# Editing a minibinder against prefoldin subunit 4

The binder covered an acidic, mostly helical surface of prefoldin subunit 4 from Torulaspora globosa, where exposed leucines lay among aspartates and glutamates. This 92-residue minibinder met that surface with its second and third helices.

Target sequence: MELLPQGKKNNVNVTFEDQQQINKFSKLIMRKDNLEKELSQQRQEKDYLDDVSLELELVDEDELVPYKIGAIFVHLKQSEVVEQLERDAEIVDGVIESLEAQQTELDEDIRVLKSSLYGKFGDNINLER

Starting binder sequence: SLAEELRGIARVMIRKAEEQAREFPGRPAKVFRLFARVYKSIERSLREVEEELERGEPGAEEKLLQLEIKLVPFIDEFYRYKEKARRKRAAQ

Computed backbone of the complex, before any changes:
């Protein structure tokens, strides 16, 4: 993302406010990249929880399974561990929903600002990556 | 190709798991939905590996093998669980 090369002369009057809007756009893109990374991490955590939950569901509900708490393992009933994993999954789902809402809002902000900058600078700016 | 075949199998298993989730009440329905989510995750990973194979990325063949090793046992477990759930329902 950038203004067009310096070879373009005498055609656009860039104000301090305009420069602030260009900087804001760059920051929104950086936030979008960070948000995508956060979403990817949470979706991987959800996939992990689903994998483990499925494996545990195939074990008898009364069977003791090892469960790590900090640095130690304790033996808990399968049903107790499954319930804990379900609670963990609900938390991760909530985080994912929040991040997706932020992403939707951010995409709209980017769309509006991109449209405004193209409207003002036209051919003299490239905001595409 | 193996990636295409495995993706097709995963998509079939997604549909079968979703069908079973609609046919059973309670806990079995939850477990079948969990099967479906796991198969969807595998299918997504296979799509990514297929793209990597097309680009000739190193390590793509090993990733494909690991996904096959993951998928195949879950197919066996699906049918084992389905029969267990069917037998419990018939005993009621």
């Amino acid at each position: 993302m950038e203004l067009l090369p310096q070879g373009k002369k005498n055609n656009v009057n860039v104000t301090f406010e305009d420069q602030q809007q260009i900087n804001k756009f760059s920051k929104l893109i950086m936030r979008k990249d960070n948000l995508e990374k956060e979403l990817s991490q949470q979706r991987q955590e959800k996939d992990y929880l689903d994998d483990v939950s499925l494996e545990l569901e195939l074990v008898d509900e009364d069977e003791l399974v090892p469960y790590k708490i900090g640095a130690i393992f304790v033996h808990l009933k399968q049903s107790e561990v499954v319930e804990q994993l379900e609670r963990d999954a609900e938390i991760v789902d909530g985080v994912i929903e929040s991040l997706e809402a932020q992403q939707t809002e951010l995409d709209e902000d980017i769309r509006v600002l991109k449209s405004s900058l193209y409207g003002k600078f036209g051919d003299n700016i490239n905001l595409e990556r | 190709s193996l990636a295409e075949e495995l993706r097709g199998i995963a998509r079939v298993m997604i549909r079968k798991a979703e069908e079973q989730a609609r046919e059973f009440p309670g806990r079995p329905a939850k477990v079948f939905r969990l099967f479906a989510r796991v198969y969807k995750s595998i299918e997504r990973s296979l799509r990514e590996v297929e793209e990597e194979l097309e680009r000739g990325e190193p390590g793509a063949e090993e990733k494909l093998l690991q996904l096959e090793i993951k998928l195949v046992p879950f197919i066996d477990e699906f049918y084992r669980y389905k029969e267990k759930a069917r037998r419990k329902r018939a005993a009621q």

All structures and binding effects described here were computed rather than measured. Each mutant was built from, and compared with, the best design so far, called the template.

## R37→Y and K70→L

The binder's R37 lay against target D50 and formed a salt bridge with it, close to the like charge of target K46. Binder K70 paired with target D51. With R37→Y and K70→L, the predicted hold on the target loosened sharply, and no reliable complex emerged. Removing two positive charges opposite an acidic surface was a plausible cause, though their effects could not be separated.

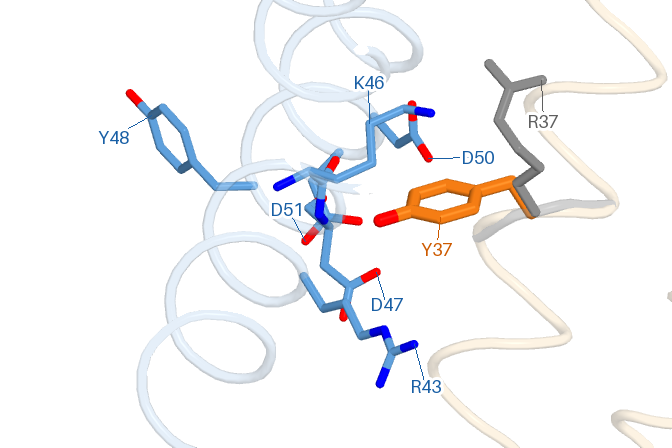
R37→Y near target K46, D47, D50 and D51, overlaid on the template's pose, with the old side chain gray, the new one orange and target residues blue. In every panel, a dashed line is a polar contact in that particular model; some don't hold up in repeat predictions, and the text doesn't count them.

## R37→I

This mutant changed only the binder's partner for target D50. It seemed that R37→I, placed in the template, was highly unfavorable to predicted binding. The binder's position became uncertain. A short, branched hydrocarbon probably suited these charged surroundings less well than a long, flexible arginine.

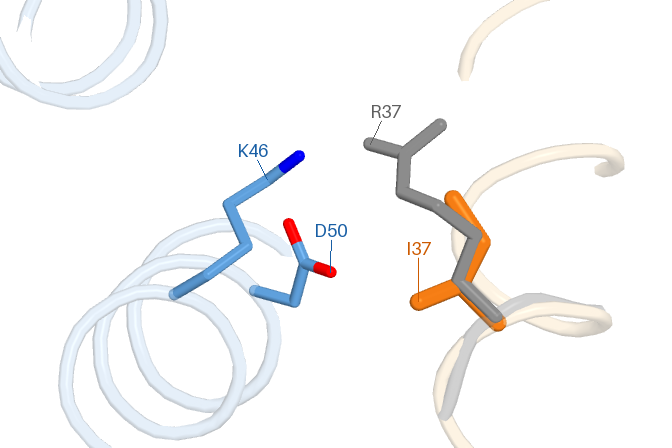
R37→I beside target K46 and D50, overlaid on the template's pose.

## L34→P and E77→D

Binder L34, in helix 2, rested against target D50, S53 and L54, while E77, in helix 3, touched target L58. Were the binder to take on L34→P and E77→D, the predicted result would be a loss of binding. P34 kept only L54, and D77 still reached L58 but sat near the like charge of target E55. Proline's strain on a helix, the repulsion, or both may have been responsible.

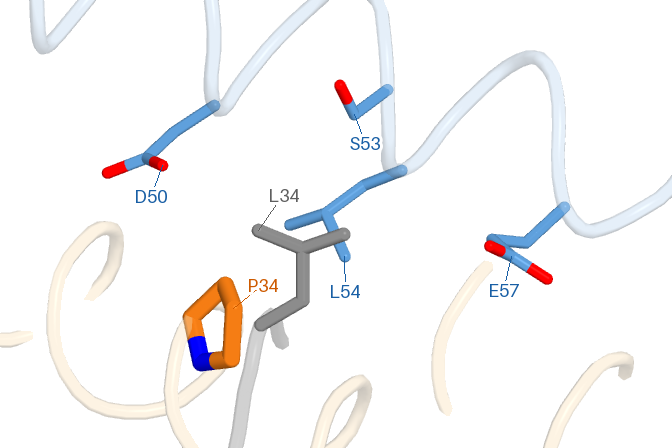
L34→P with target D50, S53, L54 and E57.

## V38→F and R44→K

In helix 2, V38 touched target D50 and L54, and R44 formed a salt bridge with target D47. With V38→F and R44→K, the modelled grip weakened. F38 retained only L54, K44 found no lasting partner, and binder S41 lost its hydrogen bond to D47. The bulky ring may have displaced this part of the helix, but neither edit was tested alone.

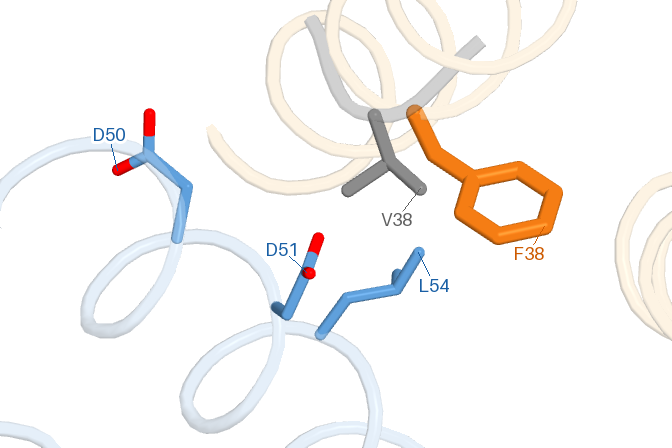
V38→F with target D50, D51 and L54.

## L34→Q and R37→Y

These edits replaced the binder leucine covering target D50, S53 and L54 and the arginine paired with D50. L34→Q and R37→Y together appeared very unfavorable to computed binding, and the complex could not be modelled with confidence. Losing the arginine had already been costly by itself, so the glutamine's share remained unknown.

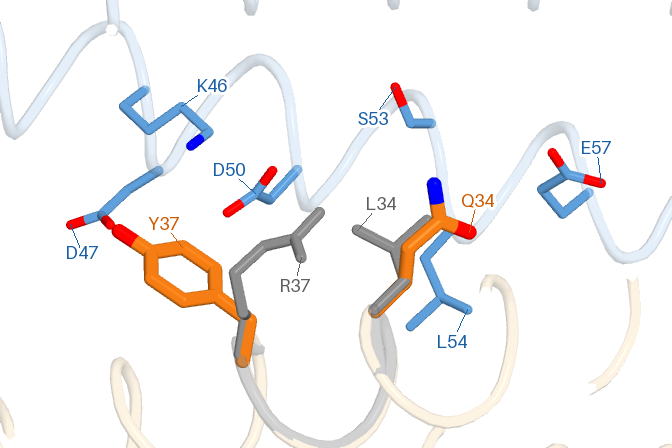
L34→Q and R37→Y near target D50, S53 and L54, overlaid on the template's pose.

## E77→P

Binder E77 touched target L58 from helix 3. Were it replaced by proline, the model foresaw essentially no change in binding. P77 still met L58, and binder R80, Y81 and K84 gained contacts around target E57 and L58, while others, including the bridge from R44 to target D47, disappeared. Gains and losses may have balanced, and the glutamate's charge seemed dispensable.

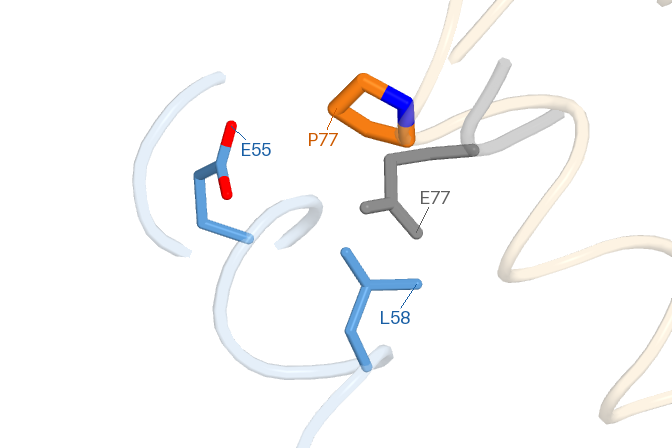
E77→P with target E55 and L58.

## E50→L

The binder's own E50, in helix 2, had no persistent contact with the target. With E50→L, the predicted hold was about the same. The leucine found no partner either, probably because the position lay outside the interface. The template stayed as it was.

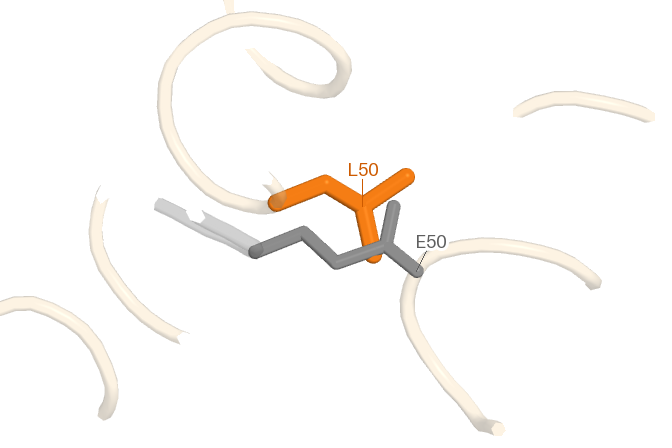
E50→L on the binder, with no target residue near enough to be drawn.

## Y81→S

Binder Y81 laid its ring against target L58. It seemed that Y81→S was strongly unfavorable to modelled binding, and no dependable arrangement of the two chains was found. Serine was presumably too small and polar to cover the leucine as a broad aromatic ring could.

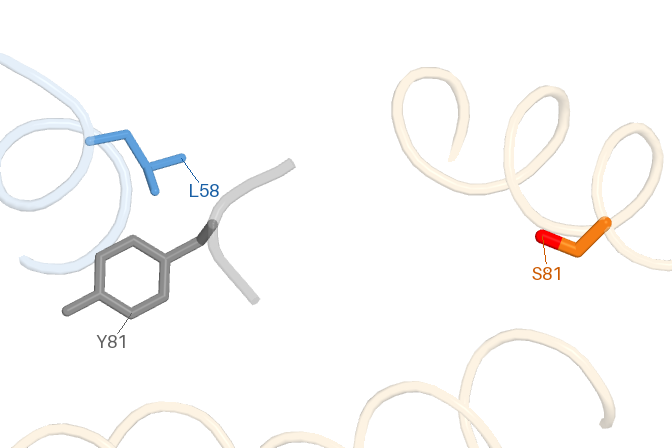
Y81→S beside target L58, overlaid on the template's pose.

## K30→L and R44→L

Both helix 2 residues formed salt bridges, K30 with target E86 and R44 with target D47. Were the binder to adopt K30→L and R44→L, little change in binding would be expected. Neither leucine engaged the target steadily, and contacts shifted elsewhere, with binder R80 reaching target L58. These outlying charge pairs apparently contributed little, as is common for bridges exposed to water.

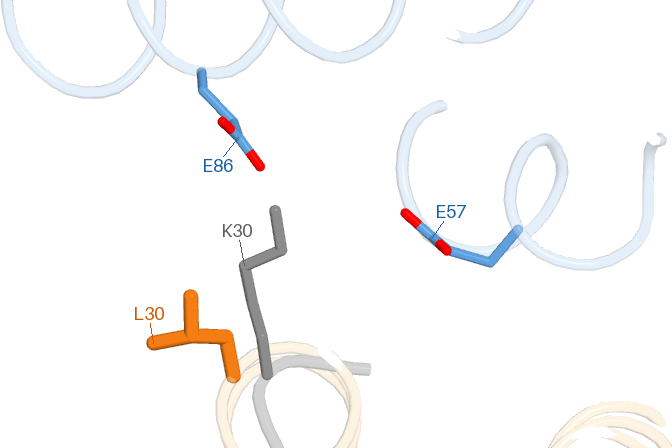
K30→L with target E57 and E86.

## F35→L

Binder F35, in helix 2, touched both target leucines, L54 and L58. With F35→L, the computed hold loosened greatly, leaving no trustworthy binding geometry. Hydrophobicity alone was evidently insufficient, perhaps because a branched side chain could not fill the space of a flat ring.

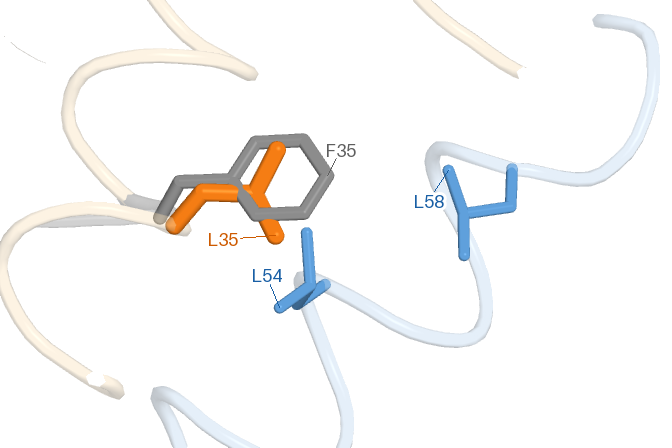
F35→L with target L54 and L58.

## K30→Q

This edit removed only the binder lysine that paired with target E86. In the template, K30→Q looked inconsequential for predicted binding. Q30 made no steady contact, while binder F74, R80 and Y81 gained contacts and F35, R44 and K84 each lost some. The result again suggested that the bridge to E86 was optional.

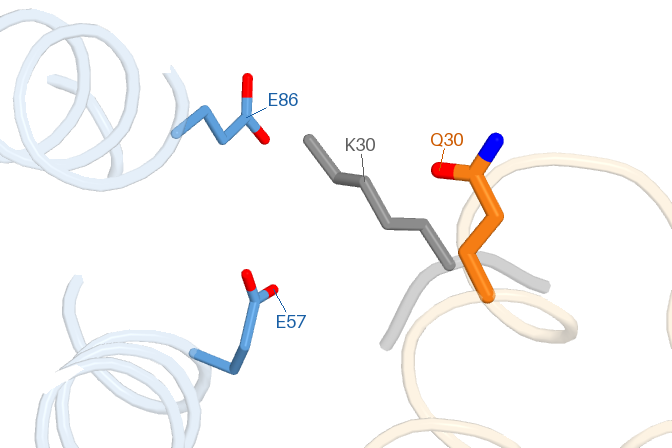
K30→Q with target E57 and E86.

## K70→E

Binder K70 formed helix 3's salt bridge with target D51. Were the binder to take on K70→E, the predicted result would be a severe loss of binding. The model could not settle on a complex. Reversing the charge probably turned attraction to the aspartate into repulsion.

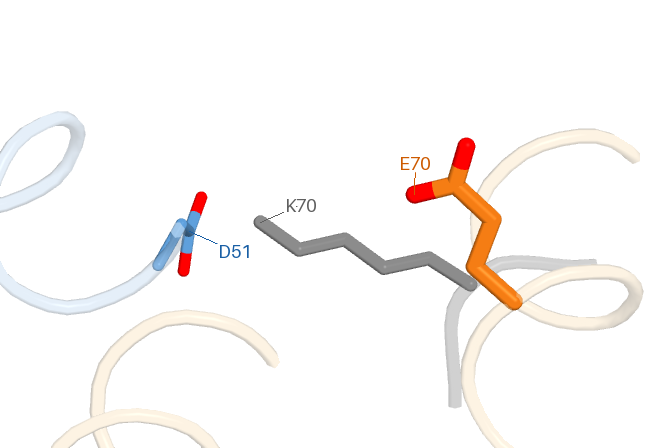
K70→E opposite target D51, overlaid on the template's pose.

## V31→A

Binder V31, in helix 2, sat against target E57. With V31→A, the modelled grip slackened drastically, and the binder had no well-defined placement. Valine may have filled a snug space in which alanine left a gap.

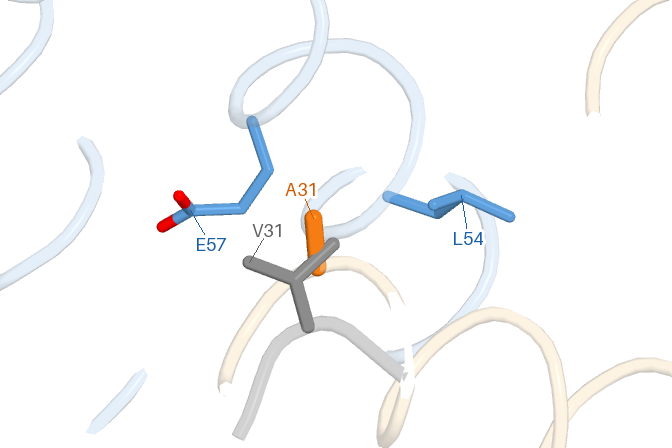
V31→A with target L54 and E57.

## F35→H

This edit returned to the binder phenylalanine that spanned target L54 and L58. It seemed that F35→H was favorable to predicted binding, and the mutant became the template. H35 touched only L54, but binder R80 reached L58, Y81 met target E57, and K84 hydrogen-bonded to the E57 backbone. The bridge from binder R44 to target D47 was lost.

Histidine kept the flat ring that leucine lacked, in a smaller, more polar form that may have suited the acidic surroundings. Similar helix 3 contacts had appeared in neutral mutants, so they did not explain the gain by themselves.

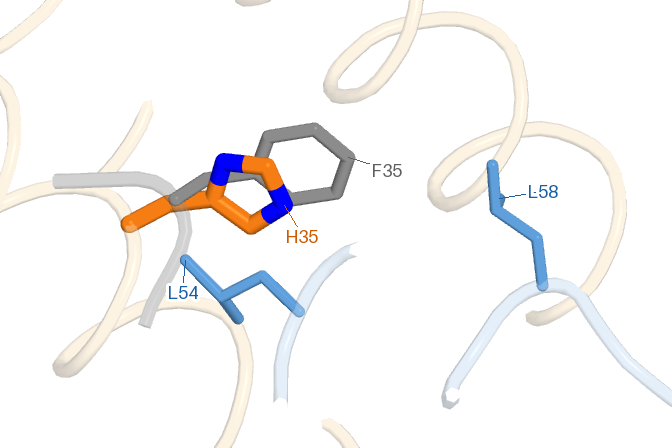
F35→H with target L54 and L58.

## R37→L

In the H35 template, binder R37 still paired with target D50, near target K46. Were it changed to leucine, a large loss of binding would be expected. No credible complex was obtained. Like isoleucine, leucine probably put a nonpolar group where the environment favored a charged one.

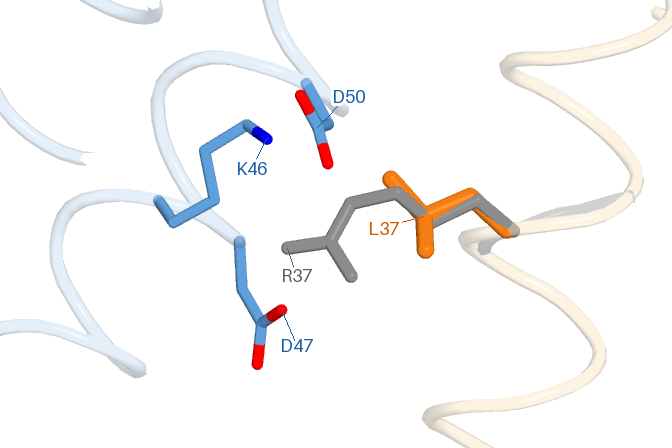
R37→L near target K46, D47 and D50, overlaid on the template's pose.

## V31→Y

Binder V31 still leaned on target E57. With V31→Y, the predicted hold loosened markedly. Y31 touched target L54 as well as E57, so wider contact did not mean a better fit. Since alanine had also fared badly, the position seemed to need a side chain close to valine's size.

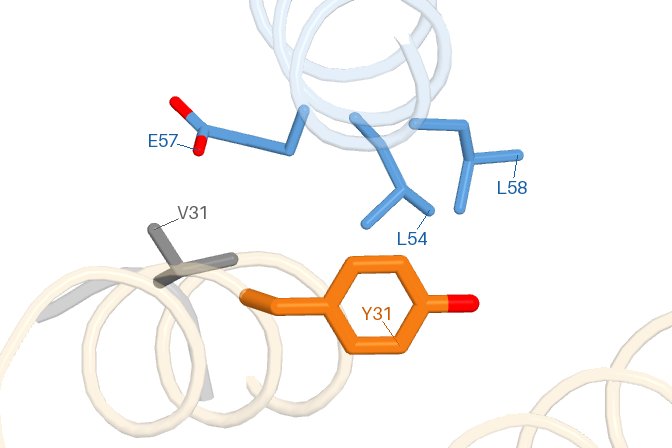
V31→Y with target L54, E57 and L58.

## K70→R and E77→I

In helix 3, K70 paired with target D51, and E77 now touched target E55 and L58, close to the like charge of E55. K70→R and E77→I appeared favorable to computed binding, and both were carried forward. R70 bridged target D47 as well as D51, I77 rested against L58, and binder F74 gained contact with D51.

Arginine's broad charged group could span two aspartates, while isoleucine removed a repulsion and offered the leucine a nonpolar partner. Either edit or both could have supplied the gain.

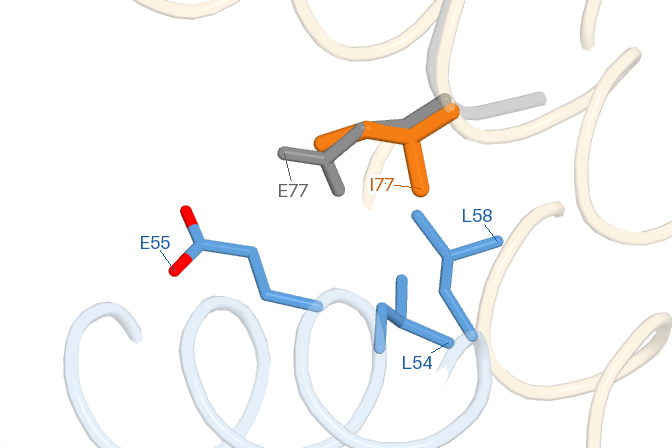
E77→I with target L54, E55 and L58.

## L34→W and Y81→I

At this stage binder L34 touched target D50 and L54, and binder Y81 touched target E57. Were the binder to take on L34→W and Y81→I, the modelled result would be a steep loss of binding. W34 hydrogen-bonded to D50 and reached target S53, L54 and E86, and I81 met E57 and L58, but binder R37 lost its bridge to D50. Crowding by tryptophan or removal of the tyrosine ring may have outweighed the added contacts.

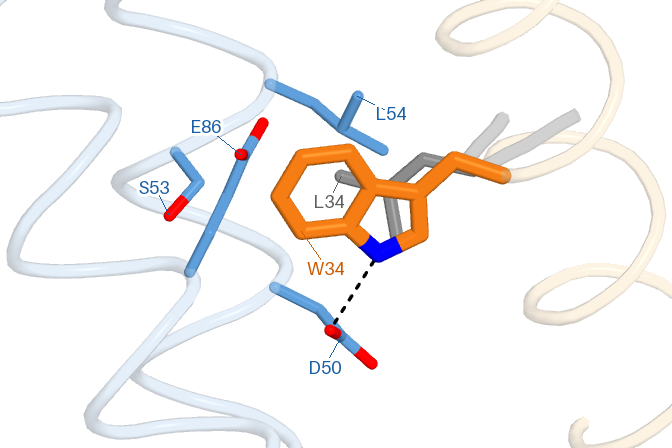
L34→W with target D50, S53, L54 and E86.

## F74→M

Binder F74, in helix 3, lay against target D51 and L54. With F74→M, the predicted hold tightened, and the edit was kept. M74 had the same partners, binder I77 gained target E55, and binder R37 moved away from target K46 and D50. The flexible methionine may have fitted more closely than the rigid ring, although the contacts gave no clear explanation. Because binding was predicted to improve without the bridge to D50, that bridge could not be the whole reason R37 had resisted replacement.

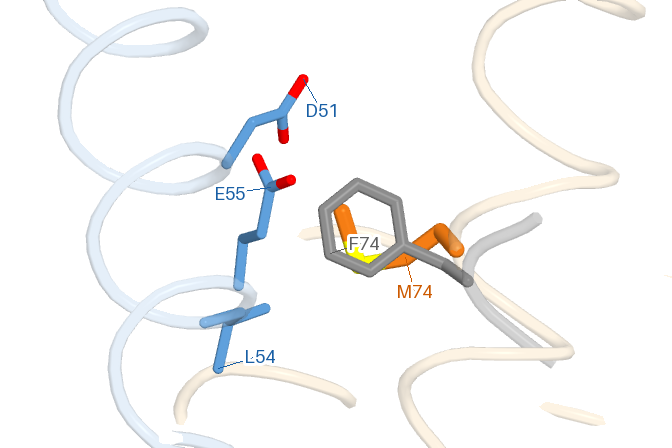
F74→M with target D51, L54 and E55.

## The resulting design

The best design carried F35→H, K70→R, F74→M and E77→I. It was predicted to bind far better than the starting binder, with a confidently modelled interface.

Final binder sequence: SLAEELRGIARVMIRKAEEQAREFPGRPAKVFRLHARVYKSIERSLREVEEELERGEPGAEEKLLQLEIRLVPMIDIFYRYKEKARRKRAAQ

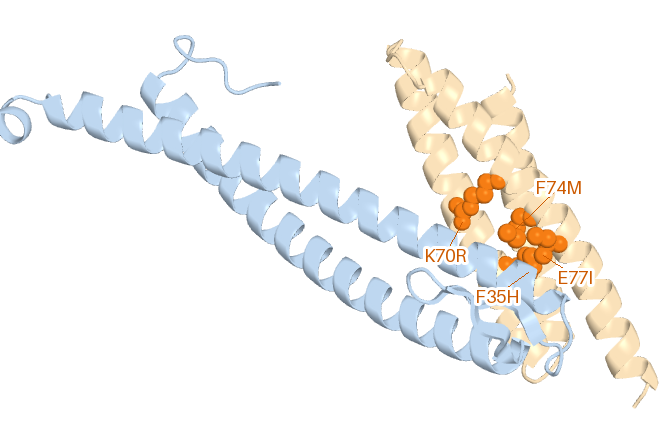
The whole final complex, with the target pale blue, the binder pale orange and the side chains that differ from the start as orange spheres.

## What this target wants from a binder

The predictions favored a closely fitted cover over target L54 and L58. Binder L34, H35, V38, M74 and I77 surrounded L54, while I77, R80, Y81 and K84 met L58. Position 35 did best with a small, flat ring, position 74 with flexible methionine, and position 31 with valine against target E57. Keeping L34, V38 and the aromatic Y81 was also favored, although the first two were only ever changed alongside other edits.

Around that cover, the predictions favored positive charge facing the target's acids, especially an arginine at binder position 70 reaching target D47 and D51, introduced together with the nonpolar I77. Arginine was also preferred at binder position 37, even without a lasting salt bridge, whereas the charges of K30 and R44 mattered little.

The changes to avoid, by these predictions, were an acid at binder position 70, a nonpolar residue at 37, leucine at 35, a small polar residue at 81, and a much smaller or larger side chain at 31.